Client: The target is UPF0147 protein MTH_1407 from Methanothermobacter thermautotrophicus: MNINIILYSSRIQQGGLNMSNETFNRVSEILRHIMEDNSVPRNIRRAAEESNEILNNPDEDSTVRASTVISILDEISNDPNIPIHARTLVWEILSELESIRE

The starting nanobody is: DVQLVESGGGLVQPGGSLRLSCAASGFIFSLKQMGWFRQAPGKEREFIGAIFPKSGRTFYAVSEWGRFTISRDNSKNTLYLQMNSLRPEDTAVYYCAAGEGYAPRKPSYYDYWGQGTLVTVSS

Here is the predicted structure of the unmutated complex.
């Protein structure tokens, strides 16, 4: 019954979906660290919170979730006021998420 | 004082189009994240889309893709919402909002709000 041809394609991609879950868990942990760091400006902390909520929304396709978060974090990565350690974390997240979007 | 004033709402038939405007004053327009929200009777305020500060890149709610287009004219300090293929379920009060940036979807992240403009889609 679950031999639907679309589902067999999804099963071949099962490893990719598992990598997405592991990647999203790692990214979510990094986002939480940014959210909780009071040395990070408020608007950046809020963006990390919103990104974490988007990433963990089970009603959206994982590719859509990744692309959405990338759109937000790209804007942050150009902010001159972000502390260096937070900027490094944002770039790490972007690197992780780009592998899923492709 | 910061002011946001929406206009362009009204009665339109299903399948029709409307263009909403939001005239802004009291802040540097290009440095704020600008957003559009709507609220139907008895429902929570719903995110439609936003423009990021400085870059002007647009960000839309997934559910609104394809029918609505957000744009702005920095020379007129005006935000626009072009709505096409309108349906009865688009009937709502439409609000424009301004915030500090990078968090486009939550109403609580926008500091300034307009009064709203009513859009009614009905035959």
């Amino acid at each position: 019954m679950n031999i639907n041809i679309i589902l067999y394609s999804s099963r071949i991609q099962q490893g990719g979906l598992n990598m997405s879950n592991e990647t999203f868990n790692r990214v979510s942990e990094i986002l939480r660290h940014i959210m909780e760091d009071n040395s990070v400006p408020r608007n950046i902390r809020r963006a990390a919170e919103e990104s974490n909520e988007i990433l963990n929304n089970p009603d959206e396709d994982s590719t859509v979730r990744a692309s959405t978060v990338i759109s937000i974090l790209d804007e942050i990565s150009n902010d001159p006021n972000i502390p260096i350690h937070a900027r490094t974390l944002v770039w790490e997240i972007l690197s992780e998420l780009e592998s899923i979007r492709e | 004082d910061v002011q946001l004033v929406e206009s362009g709402g009204g009665l339109v038939q299903p399948g029709g189009s409307l263009r909403l405007s939001c005239a802004a004053s009291g802040f540097i327009f290009s440095l704020k994240q600008m957003g559009w929200f709507r609220q139907a009777p008895g429902k929570e305020r719903e995110f439609i889309g936003a423009i990021f500060p400085k870059s002007g890149r647009t960000f839309y709610a997934v559910s609104e893709w394809g029918r609505f287009t957000i744009s702005r004219d920095n020379s007129k300090n005006t935000l626009y919402l072009q709505m096409n293929s309108l349906r009865p379920e688009d009937t709502a009060v439409y609000y424009c909002a301004a915030g500090e940036g990078y968090a486009p979807r939550k109403p609580s992240y926008y500091d300034y709000w307009g009064q709203g403009t009513l859009v009614t889609v009905s035959s």

Consultant: The structures and binding effects described here, however plausible, are computed rather than measured.

Client: Numbering each chain sequentially, what does K32N+R105Y+K106R do to the nanobody?

Consultant: It is predicted to bind slightly worse. In CDR3, R105 lies against target E50 and I54, and K106 forms salt bridges with target E49 and E53. In the variant's shifted pose, Y105 hydrogen-bonds to target N4 and T68, while R106 only grazes target N57. Binder R57 also loses its salt bridge to target E75. Position 32, in CDR1, has no stable contact either way.

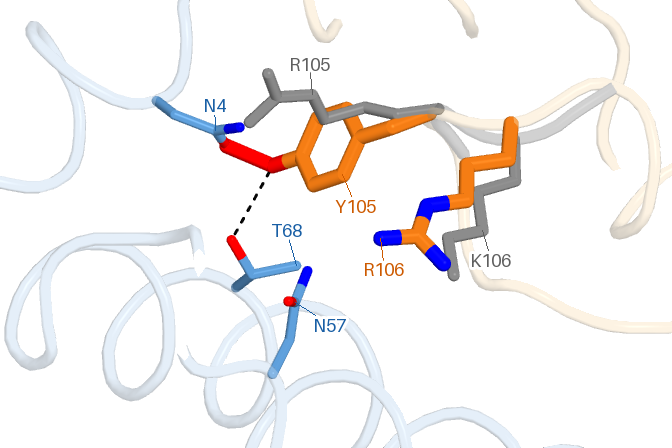
R105Y+K106R near target N4, N57 and T68, with the old binder overlaid on the new pose, old side chains gray, new ones orange and target residues blue. Only one of the repeated predictions is pictured each time, with dashes for its possible hydrogen bonds; the discussion ignores those that don't recur across predictions.

Client: And just R105Y+K106R?

Consultant: Predicted binding is about unchanged, so the starting design remains the incumbent. The same salt bridges go, but Y105 hydrogen-bonds to target T68, and CDR2 gains hydrogen bonds to target S71 and E75, which may compensate.

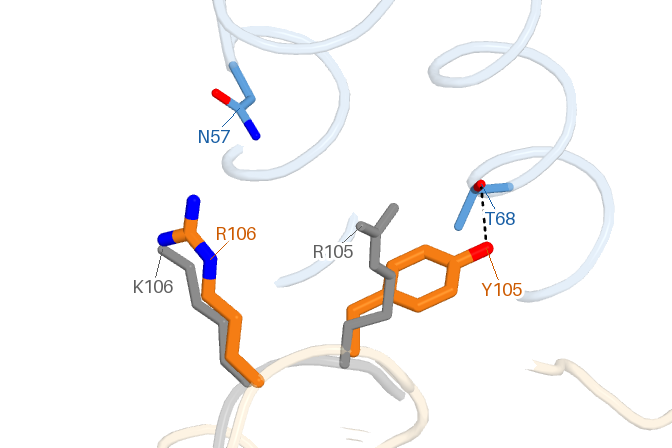
R105Y+K106R near target N57 and T68, with the old binder overlaid on the new pose.

Client: What about P104V?

Consultant: That is predicted to be damaging, though with some doubt. This CDR3 proline rests against target I72, whereas valine makes a backbone hydrogen bond to target E50. Salt bridges to target R42 and E49 also disappear, and new packing elsewhere may not repay those losses.

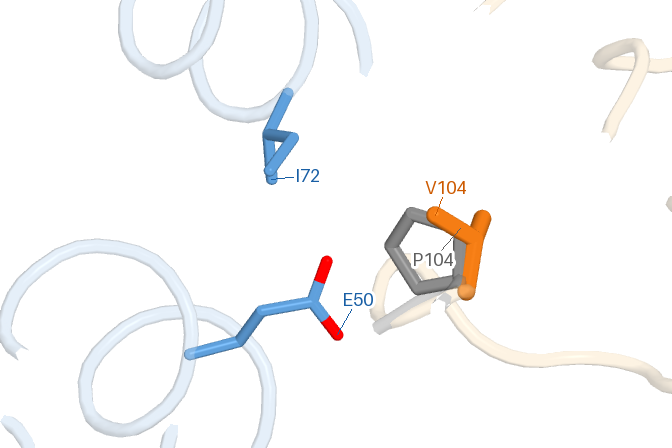
P104V with target E50 and I72.

Client: How does P104F+R105Y fare?

Consultant: It is expected to be a weaker binder. The pose shifts, and both rings meet target L7 and E50, with F104 also reaching target I72. Yet the salt bridges from binder E100 to target R42 and binder K106 to target E49 are lost, perhaps outweighing the added packing.

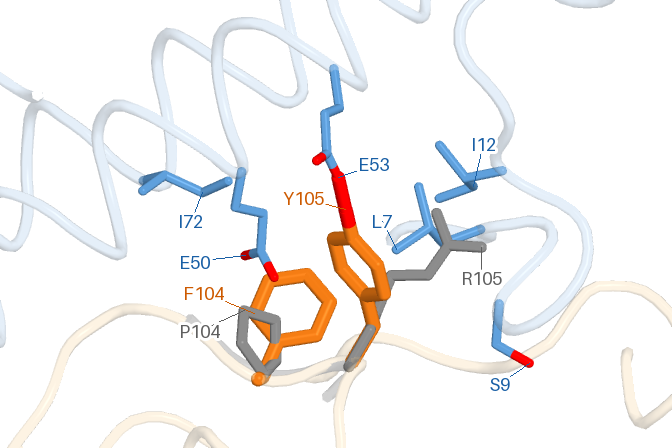
P104F+R105Y near target L7, S9, I12, E50, E53 and I72, with the old binder overlaid on the new pose.

Client: And Q33L+P104F+R105Y?

Consultant: This variant is predicted to bind better and becomes the incumbent. Both rings settle against target T68, replacing the old residues' contacts with target I72, E50 and I54, and CDR2 gains backbone hydrogen bonds to target E75. Only Q33L separates this from the previous variant, so it makes the difference alongside these aromatics. Neither residue at this CDR1 position steadily touches the target, so leucine may act indirectly, by changing how the loops sit.

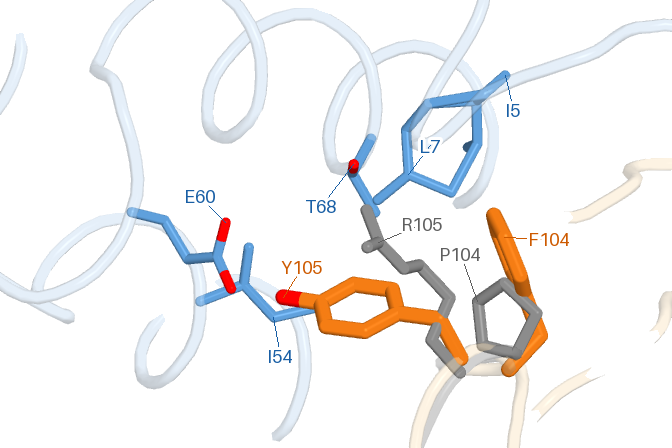
P104F+R105Y near target I5, L7, I54, E60 and T68, with the old binder overlaid on the new pose.

Client: On that design, what does P53V+K106R do?

Consultant: It is predicted to bind far better, and both mutations carry forward. Where K106 merely brushes target N57, R106 forms a salt bridge with target E60, plausibly helped by arginine's longer reach and broader charged group. In CDR2, V53 gives up proline's faint contact with target E75, while binder R57 gains a salt bridge to target D74. This variant alone cannot divide the credit.

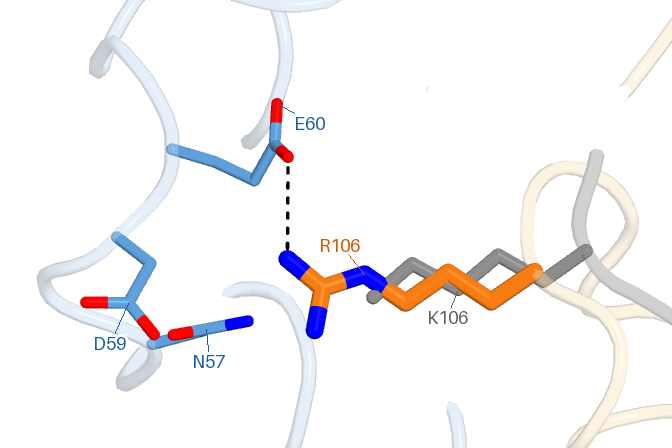
K106R with target N57, D59 and E60.

Client: What about S108E?

Consultant: A much weaker binder is expected. Neither residue at this CDR3 position has a stable target contact, but the pose shifts and binder R57 loses target D74. Extra negative charge may suit this acidic surface poorly, although direct contacts do not explain the drop.

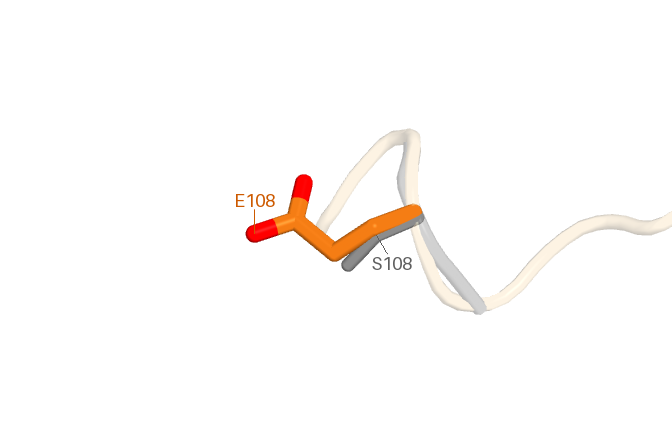
S108E, with no target residue close enough to draw.

Client: What happens with F52H+S55E?

Consultant: The pair is predicted to be severely damaging. In the incumbent's CDR2, F52 lies against target S71 and E75, and S55 hydrogen-bonds to that same glutamate. The variant cannot be placed reliably on the target. Histidine may pack less well, and E55 may repel target E75, but their effects cannot be separated.

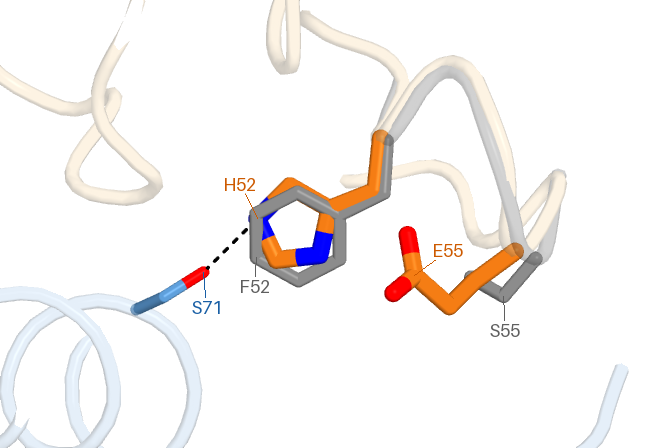
F52H+S55E near target S71, with the old binder overlaid on the new pose.

Client: And K32G+T58Y?

Consultant: It is predicted to be tolerated, without gain, so the incumbent stays. Glycine loses lysine's packing against target N43. In CDR2, T58 only skims target N4, whereas Y58 pairs with it backbone to backbone and leans on target I3. Gains and losses may cancel, or these N-terminal contacts may be worth little.

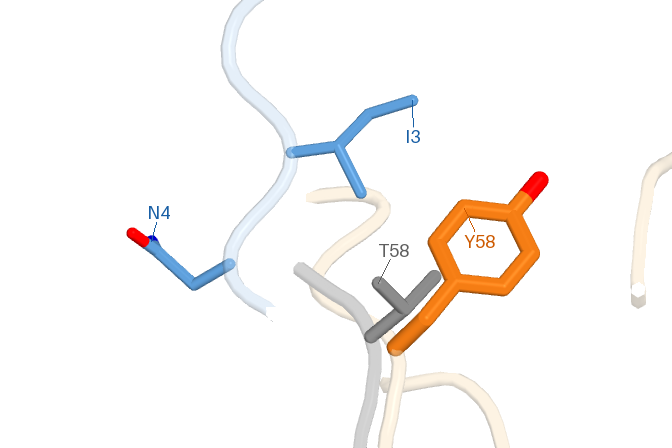
T58Y with target I3 and N4.

Client: What does A103K do?

Consultant: It is predicted to bind far worse. This CDR3 alanine nestles against target E50 and makes a backbone hydrogen bond to it. Lysine might seem a natural partner, but it pairs with target E92 in a different pose, suggesting that the original site lacks room for a long side chain.

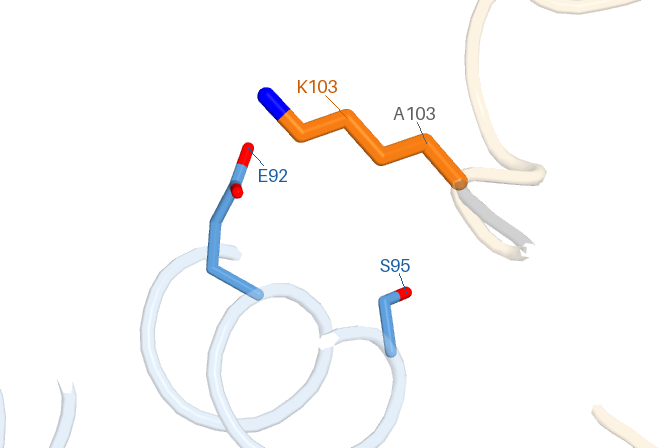
A103K near target E92 and S95, with the old binder overlaid on the new pose.

Client: How about F52N+G101W+D111K?

Consultant: That variant is expected to be a far weaker binder, and its pose is too uncertain to interpret. It removes the ring lying against target S71 and E75, adds bulk where CDR3's G101 grazes target R46 and E50, and reverses the charge that D111 pairs with target R46. Any of these could be responsible.

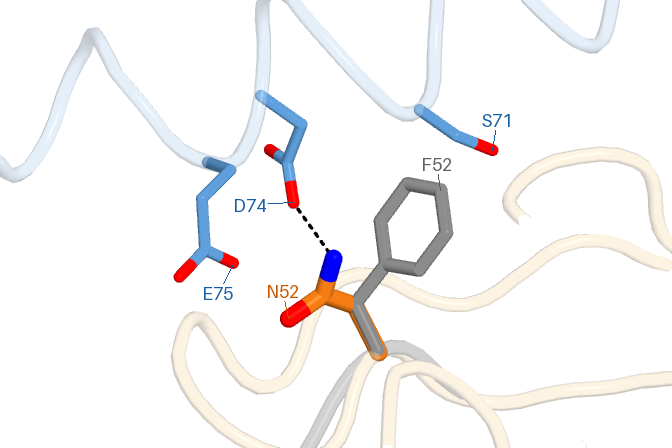
F52N near target S71, D74 and E75, with the old binder overlaid on the new pose.

Client: And the reversion R106K?

Consultant: With lysine back, the design is predicted to bind much worse. The salt bridge to target E60 fades to a glancing contact, and binder Y109 loses its backbone hydrogen bond to target R46. New hydrogen bonds from binder T58 to the target's N-terminus evidently do not compensate. This isolates arginine as important in this background, where positive charge alone seems insufficient.

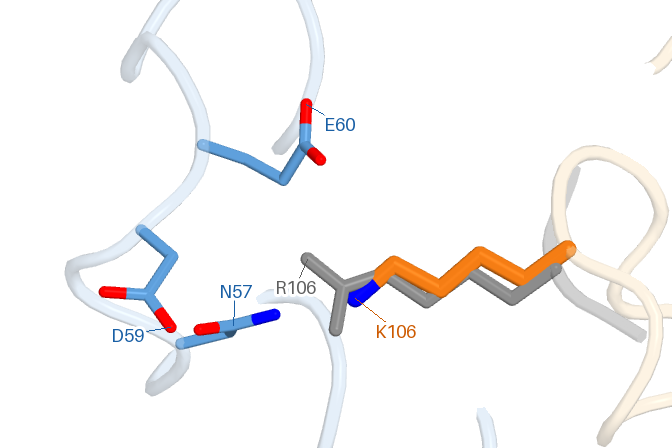
R106K with target N57, D59 and E60.

Client: What about K32N by itself?

Consultant: It is predicted to be slightly advantageous, and the variant becomes the incumbent. Lysine's packing against target N43 dwindles to a light touch with asparagine, so the contacts do not explain the gain. The same mutation looks mildly unfavorable beside R105Y+K106R on the starting design, so context appears to matter.

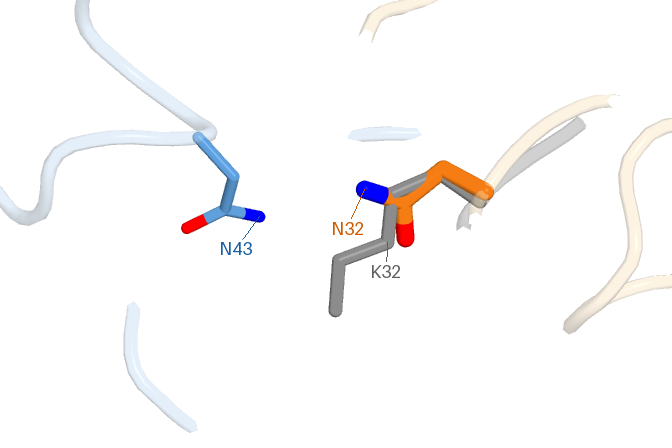
K32N with target N43.

Client: And R57L+R106E?

Consultant: It is predicted to bind about equally well, and the incumbent stays. L57 trades arginine's contacts with target S71 and D74 for faint ones with target N2, I3 and N4, while E106 loses target E60 and finds no stable partner. That outcome is surprising given R106K. New contacts from binder F52, F59 and V62 to target I72, I3 and I6, respectively, may offset the two lost salt bridges.

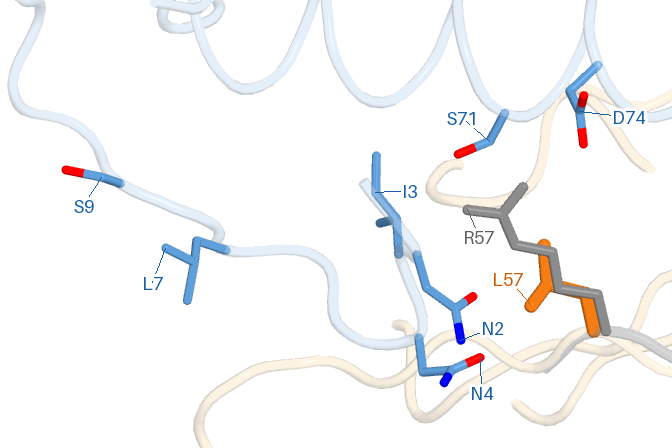
R57L with target N2, I3, N4, L7, S9, S71 and D74.

Client: Which design comes out best overall?

Consultant: The one carrying K32N+Q33L+P53V+P104F+R105Y+K106R, which is predicted to bind far better than the start, with a confidently modelled interface: DVQLVESGGGLVQPGGSLRLSCAASGFIFSLNLMGWFRQAPGKEREFIGAIFVKSGRTFYAVSEWGRFTISRDNSKNTLYLQMNSLRPEDTAVYYCAAGEGYAFYRPSYYDYWGQGTLVTVSS

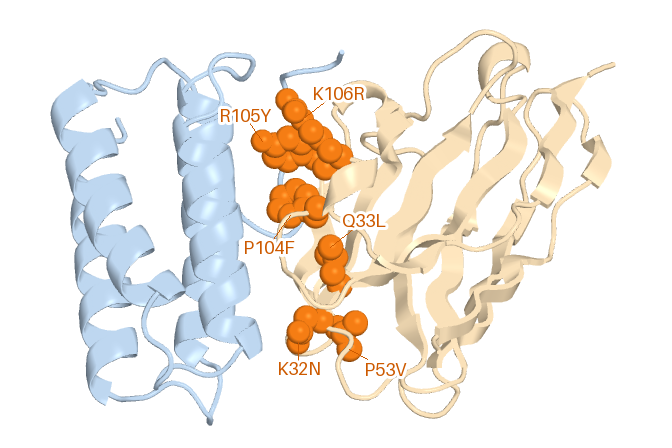
The final complex, with the target pale blue, the binder pale orange and side chains that differ from the start as orange spheres.

Client: So what does this target want from a binder?

Consultant: The predictions favor aromatic rings from CDR2 and CDR3 laid against its helices: F52 on target S71 and E75, Y102 among target N43, A47, I72, E75 and I76, and F104 and Y105 on target T68. That last pair helps only when accompanied by L33. Small residues also fit, with A103 against target E50 and S55 hydrogen-bonding to target E75.

Around these, they favor matched charges: binder E100 and D111 with target R42 and R46, and binder R57 and R106 with target D74 and E60. Arginine is strongly preferred to lysine at 106, although replacing both arginines is tolerated in a variant that gains other contacts.

They argue against lysine at binder position 103, glutamate at 108, and the combinations that make F52 polar while adding an acid at 55, or bulk at 101 and a positive charge at 111.